Scientist: The target is a transcriptional repressor from an Acidimicrobiia bacterium.

Target sequence: MRDPKVEQVLDRLREGGGRLTRARRQIVEAMVAGDHRHLTAGDIVEIVRRRDPDFHESTVYRTLERLAELGVVRPVQLTPGATVFHLVEGPHLHHHLLCDRCGTVIEASDDLLDALAVEVGRTYGFALQSAAATLHGVCSACHEHHEHDHSHDHGAGHRH

Starting minibinder sequence: LRAAIRSIQIRLFDHFFAFQGNFFAMARNPAVRASIAQMGREYEAAAAQGPEEPEIRQMLRNVRENLMMFKYALRAVENGDDDDAADAEEEEQ

Computed backbone of the complex, before any changes:
């Protein structure tokens, strides 16, 4: 069973000097199968263990660090709390829009911040380094739920 | 207990932000190593209380996962290529 997406990622790992191991394949397979969501290390452990119940958690951590060092995977820090992992797709860096409510990640074009970078440079004399950024917010689904629940600035329940 | 765990999460986030989430860059920095070692001790104290509340347990799991990522990044920085040969081996958490 050779998923073309999995094989493309593994090819990049080899080209980057990384050794292809069973553990690295299993992790990449779990991330590709992860429903386009960014996954925590714990999520990856759970997915891999569905096929390999004896897979050790420590191997996930070691493998993710090696894949990150090789540029195959990028950690993304949620605010606050968890690190999730994103497969790096191709040579283009993409920005991410992260929903702090549900964890949905929307991949945005690499030019998303271009106009902002121009404005920052013009207004503040600051060269914005527009490497892949994570922008935090609330997705439309969660925003609709919030607006439905809205009655005042301090609505019932009061927890944010 | 919640406040203690949240304090760890915030400090971890500050390090991740400063290093763009690069655990290897964090592991090469002695001040970050010392800070994370202290957070590890605080984590162990919090985990030893054995909280049963699901939200608190999830916060501890998130902290533990980040501390484990750092642990293996530090090992890779210190040991180099030897970890590739041992990747299939089982390890205690």
């Amino acid at each position: 069973m050779r998923d073309p997406k999995v094989e493309q990622v593994l090819d990049r790992l080899r080209e980057g000097g990384g050794r292809l191991t069973r553990a690295r394949r299993q992790i990449v397979e779990a991330m590709v199968a992860g429903d386009h969501r960014h996954l925590t290390a714990g999520d990856i452990v759970e997915i891999v263990r569905r096929r390999d119940p004896d897979f050790h958690e420590s191997t996930v951590y070691r493998t993710l660090e090696r894949l990150a060092e090789l540029g195959v995977v990028r950690p993304v820090q949620l605010t606050p709390g968890a690190t999730v992992f994103h497969l790096v797709e191709g040579p283009h860096l993409h920005h991410h829009l992260l929903c702090d409510r549900c964890g949905t990640v929307i991949e945005a074009s690499d030019d998303l911040l271009d106009a902002l970078a121009v404005e920052v440079g013009r207004t503040y004399g600051f060269a914005l380094q527009s490497a892949a950024a994570t922008l935090h917010g609330v997705c439309s689904a969660c925003h609709e739920h919030h607006e439905h629940d809205h009655s005042h600035d301090h609505g019932a329940g009061h927890r944010h | 207990l919640r406040a203690a765990i949240r304090s760890i999460q915030i400090r971890l986030f500050d390090h991740f932000f400063a290093f763009q989430g690069n655990f290897f860059a964090m592991a090469r920095n002695p001040a970050v190593r010392a800070s994370i070692a202290q957070m590890g001790r605080e984590y162990e104290a919090a985990a030893a209380q054995g909280p049963e509340e699901p939200e608190i347990r999830q916060m501890l799991r998130n902290v533990r996962e980040n501390l484990m990522m750092f642990k293996y990044a530090l090992r890779a920085v210190e040991n180099g290529d030897d970890d590739d040969a041992a990747d299939a081996e089982e390890e205690e958490q």

All structures and binding effects here are computed predictions, untested by experiment.

The first candidate makes the swaps R61Q and M68V in binder helix 4. Do they bring stronger binding than the start?

Colleague: The start has no reliable placement on the target, so its contacts are unknown. And no, predicted binding weakens. This candidate cannot be placed either, so the start remains the working design.

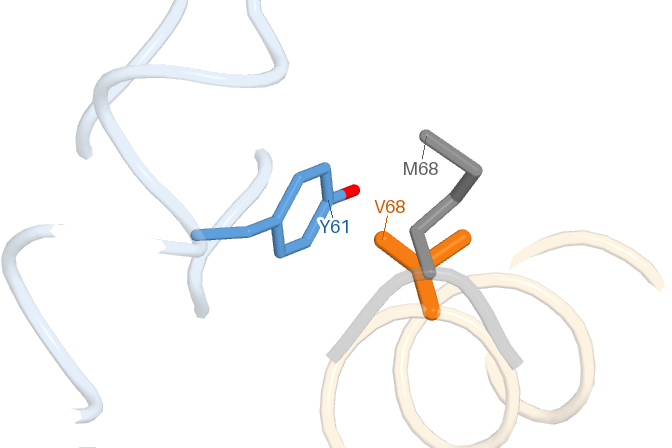
Binder swap M68V is shown with target Y61, with the old side chain gray, the new one orange and target residues blue. In every panel, a dashed line is a polar contact in that particular model; only those that persist from model to model count as bonds in the text.

Scientist: Does A73M, also in helix 4, weaken binding?

Colleague: Yes, it is predicted to. Methionine needs more room than alanine, but without a dependable pose I cannot say whether crowding is the cause.

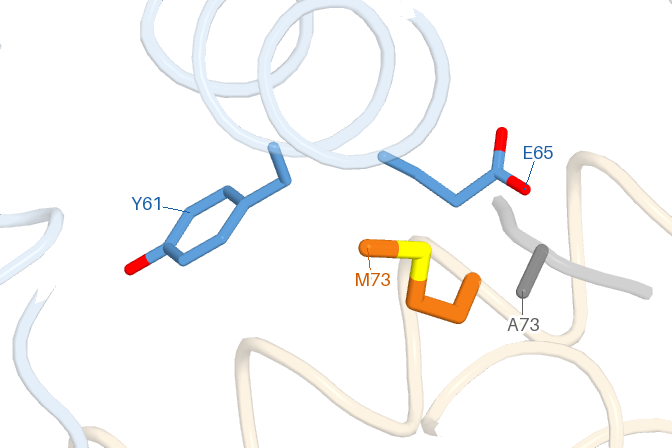
Binder swap A73M is shown with target Y61 and E65.

Scientist: What is the impact of F23A in helix 2 with N62S in helix 4?

Colleague: Computed binding strength decreases. Both side chains shrink, but the pose is uncertain and their effects cannot be separated.

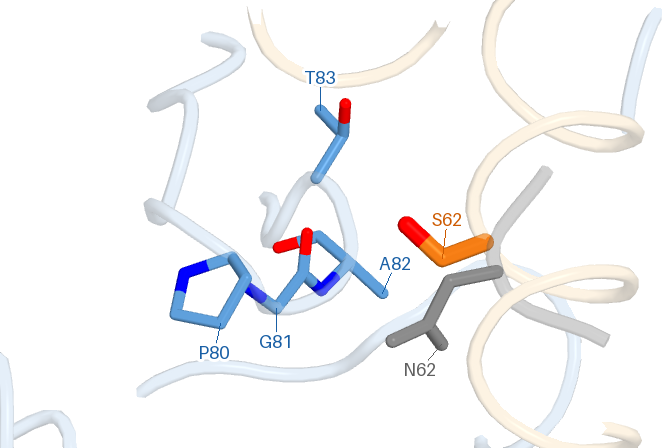
Binder swap N62S is shown with target P80, G81, A82 and T83.

Scientist: Does F13Y in helix 1, with E65M in helix 4, give stronger binding?

Colleague: No, modelled binding weakens. The pair adds a hydroxyl and removes a negative charge, with no trustworthy contacts to explain the loss.

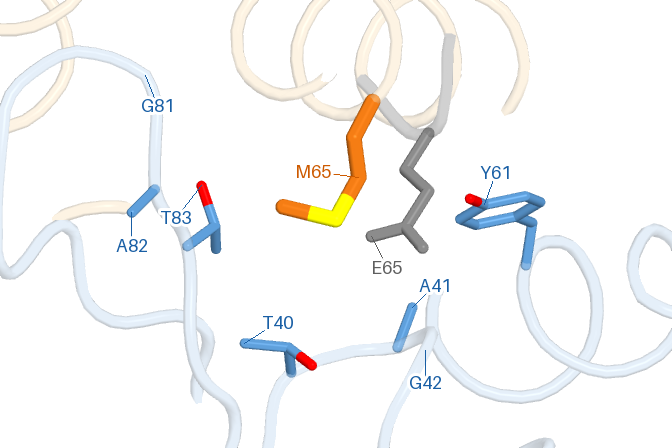
Binder swap E65M is shown with target residues including A41, G42 and Y61.

Scientist: Does F23S alone weaken binding?

Colleague: Yes, in the prediction. A small polar side chain seems a poor substitute for this ring, though the binder's placement is unresolved.

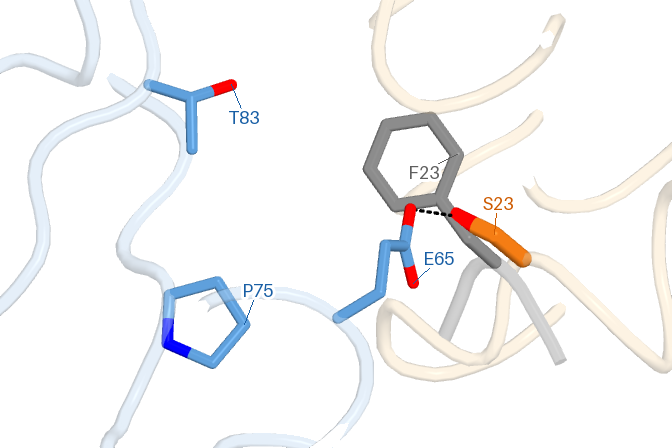
Binder swap F23S is shown with target E65, P75 and T83.

Scientist: How does M69K in helix 4 affect binding?

Colleague: Predicted strength decreases. Lysine puts a charge where methionine is nonpolar, but what it meets is unclear.

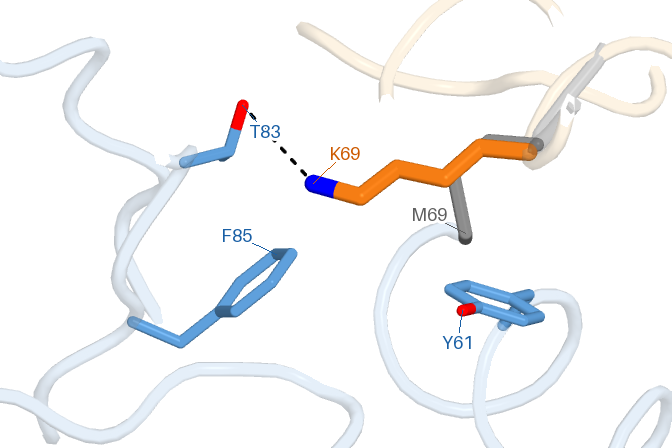
Binder swap M69K is shown with target Y61, T83 and F85, with the old binder laid onto the new pose.

Scientist: Do F24Y in helix 2 and E65W in helix 4 strengthen binding?

Colleague: No, binding is expected to weaken. Both add bulk and one removes an acid, but no credible pose shows which matters.

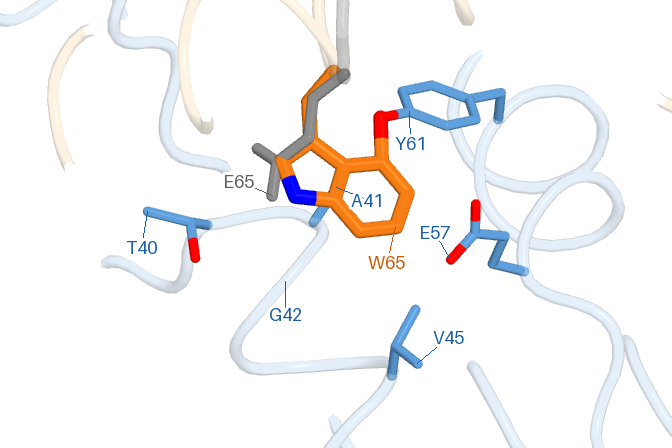
Binder swap E65W is shown with target residues including A41, G42, E57 and Y61.

Scientist: Do A85T and D87N, both in helix 5, weaken binding?

Colleague: Yes, as modelled. Threonine generally suits helices less than alanine does, and asparagine drops a charge, but the placement is too doubtful to assign a cause.

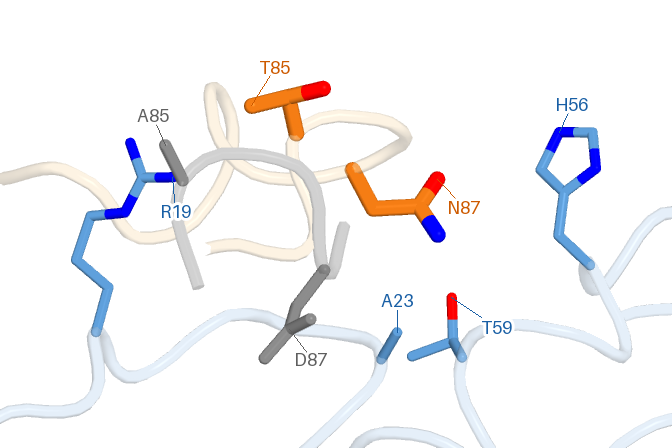
Binder swaps D87N and A85T are shown with target R19, A23, H56 and T59, with the old binder laid onto the new pose.

Scientist: What does Y72K in helix 4 do to binding?

Colleague: Computed strength falls. An aromatic ring gives way to a flexible, positive side chain, again without contacts I can trust.

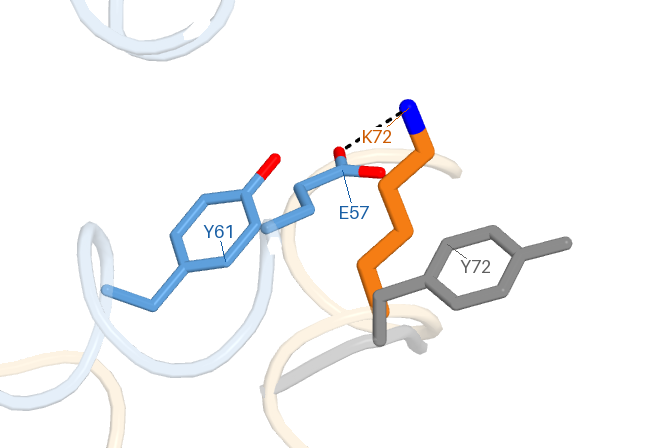
Binder swap Y72K is shown with target E57 and Y61, with the old binder laid onto the new pose.

Scientist: Does combining F23K with Y72K give stronger binding than the working design?

Colleague: No, predicted binding weakens. Replacing both rings with lysine leaves the pose unsettled, and neither swap is kept.

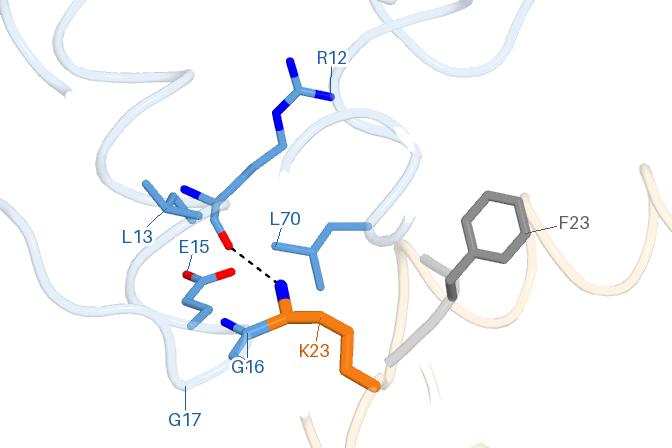
Binder swap F23K is shown with target residues including R12, E15 and L70, with the old binder laid onto the new pose.

Scientist: Does F23W with N62D weaken binding?

Colleague: No, predicted binding looks about the same. This candidate does have a pose, with binder W23 against target T83 and binder D62 against target G81 and A82. Keeping a ring at position 23 may help, though the pairing prevents a firm conclusion. The start is still the working design.

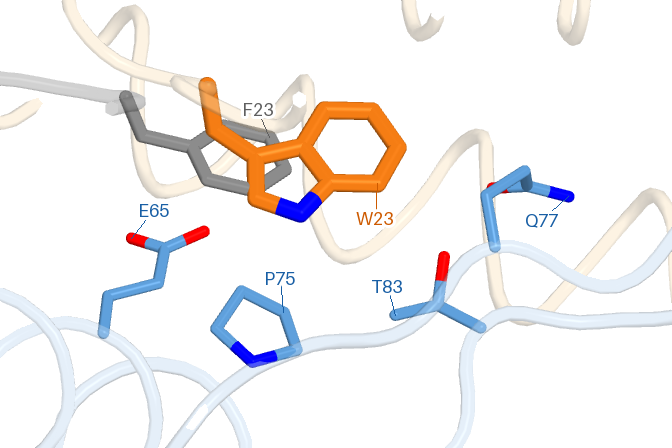
Binder swap F23W is shown with target E65, P75, Q77 and T83.

Scientist: What is the impact of L12F in helix 1?

Colleague: Predicted binding strength increases greatly, and this becomes the working design. Binder F12 only grazes target Q77, so direct contact does not explain the gain. The larger ring might brace the binder's own helices in a shape that fits the target.

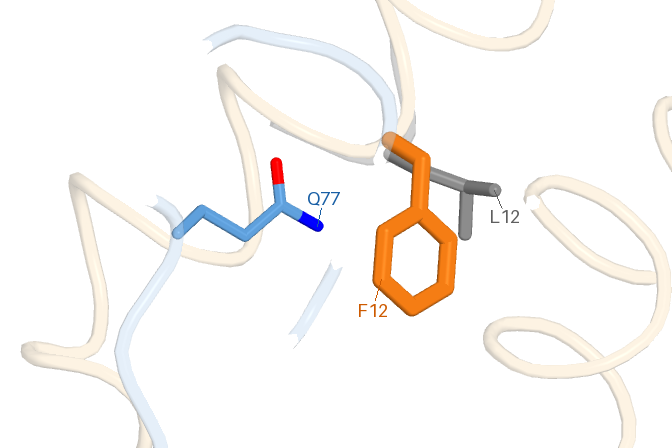
Binder swap L12F is shown with target Q77.

Scientist: In that design, binder M69 nestles against target Y61, L64, E65 and F85. Does M69Q bring stronger binding?

Colleague: No, modelled binding weakens sharply, so methionine stays. Binder Q69 hydrogen-bonds to target E65 and the backbone of target Y61, but loses target L64. The pose shifts, and helix 1 gives up contacts with target P80 and G81. New polar links elsewhere, including a salt bridge from binder D83 to target R62, do not compensate. This largely hydrophobic patch probably prefers a nonpolar side chain, which also fits M69K.

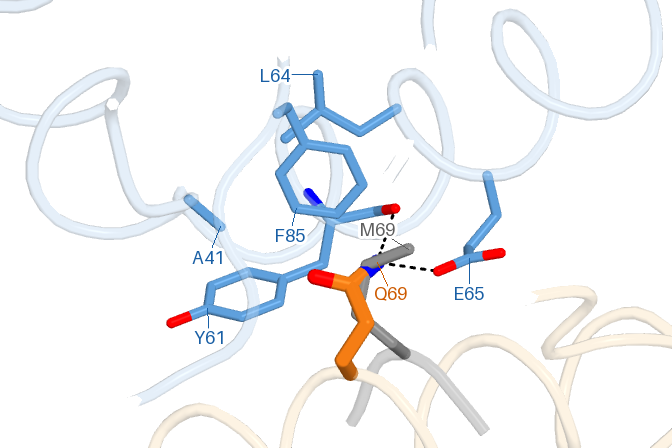
Binder swap M69Q is shown with target A41, Y61, L64, E65 and F85.

Scientist: Binder F13 rests against target Q77 and P80, while binder D87 forms a salt bridge with target R62. Do F13L and D87Y weaken binding?

Colleague: Yes, the predicted loss is large, and both are dropped. In a shifted pose, binder L13 keeps target Q77 but trades P80 for L98, G103 and V105. Binder Y87 only brushes target S58, T59 and R62, and the salt bridge from binder R64 to target E57 also disappears. Losing the ring, the acid or both could be responsible.

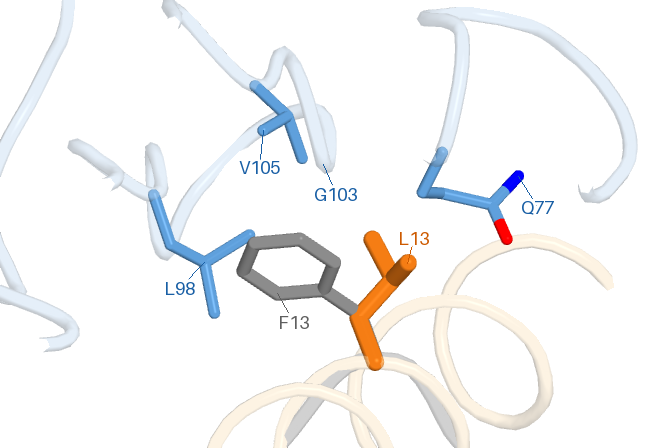
Binder swap F13L is shown with target Q77, L98, G103 and V105, with the old binder laid onto the new pose.

Scientist: Binder Q9 in helix 1 touches target G81, and binder F24 in helix 2 lies against target E65 and E69. How do Q9M and F24R affect binding?

Colleague: Computed strength rises greatly, and both join L12F in the working design. Binder M9 covers target P80 as well as G81. Binder R24 forms salt bridges with both target glutamates, which plausibly suit an arginine better than an uncharged ring.

There are apparent costs. Binder R24 sits near target R66, and binder D81 near target E65, both pairings of like charges. Binder R6 also loses its hydrogen bond to the backbone of target P80. Since the swaps arrive together, neither can take sole credit.

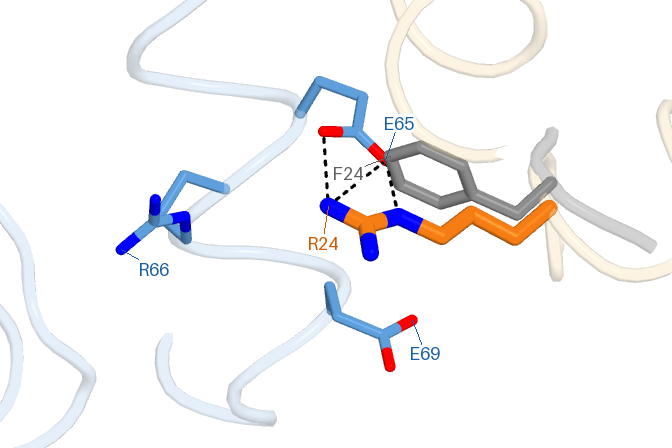
Binder swap F24R is shown with target E65, R66 and E69.

Scientist: Binder F16 in helix 1 lies along the target strand at P75, V76 and Q77, and binder F23 also meets that proline. Do F16S and F23L strengthen binding?

Colleague: No, predicted binding weakens, so both rings stay. Binder S16 scarcely reaches target Q77, and binder L23 makes no lasting target contact. The smaller side chains probably leave the strand less well covered, though their shares of the loss are unknown.

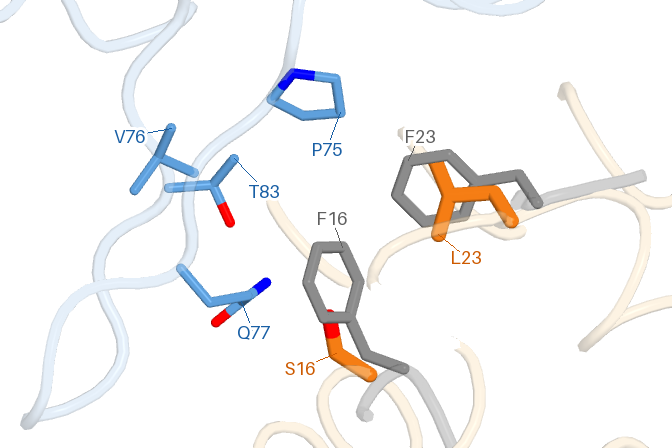
Binder swaps F16S and F23L are shown with target P75, V76, Q77 and T83.

Scientist: Binder M9 contacts target P80 and G81. Binder E65 sits against target A41 and Y61 and hydrogen-bonds to the backbone of target G42. Do M9E and E65D weaken binding?

Colleague: No, modelled binding looks essentially unaffected, and the working design is unchanged. Binder E9 retains only target G81, while the shorter binder D65 loses target A41 and G42 but hydrogen-bonds to target Y61. Binder R64 also bonds to that tyrosine, and binder R6 regains the backbone of target P80. These gains may offset the losses.

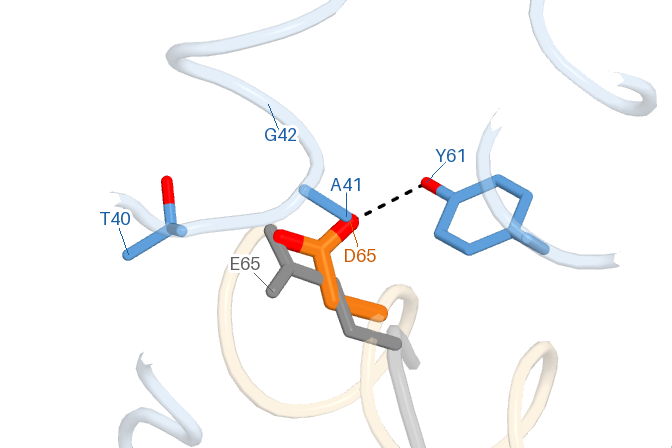
Binder swap E65D is shown with target T40, A41, G42 and Y61.

Scientist: Which design comes out best overall?

Colleague: The one carrying Q9M, L12F and F24R. It has a confidently modelled interface and is predicted to bind far better than the start.

Final sequence: LRAAIRSIMIRFFDHFFAFQGNFRAMARNPAVRASIAQMGREYEAAAAQGPEEPEIRQMLRNVRENLMMFKYALRAVENGDDDDAADAEEEEQ

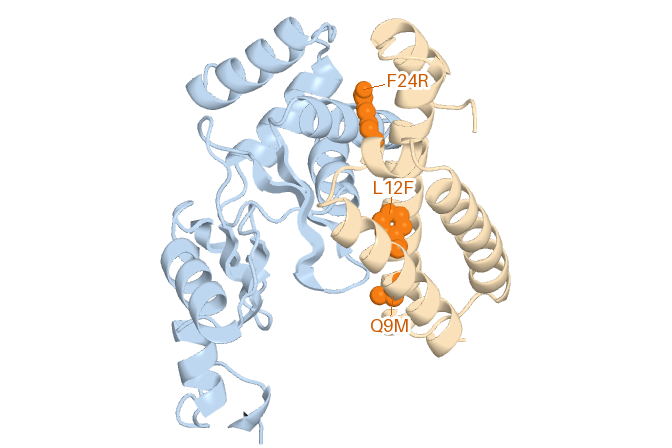
The final complex is shown with the target pale blue, the binder pale orange and the side chains that differ from the start as orange spheres.

Scientist: What does this target want from a binder?

Colleague: The predictions favor a hydrophobic centre on binder helix 4. Binder M69 meets target Y61, L64 and F85, with binder M68 and Y72 also against that tyrosine. Alongside, they favor aromatic rings at binder 13, 16 and 23, covering the target from P75 to P80. Phenylalanine is also favored at binder 12, perhaps for internal support.

Around that centre, the favored design matches charges. Binder R24 pairs with target E65 and E69, and binder R64 with target E57. The binder's acidic D81, D83 and D84 face the target's R19, R24, R62 and R66. Hydrogen bonds link binder N66 to target G81 and T83, and binder E90 to target S58 and T59. Binder positions 9 and 65 show some latitude, accepting glutamate and aspartate together.

The predictions argue against a polar or charged residue at binder 69, methionine at 73, lysine at 72 and serine at 23. Shrinking binder F13 or F16, or removing the acid at binder 87, also looks unfavorable, though that evidence comes only from paired swaps.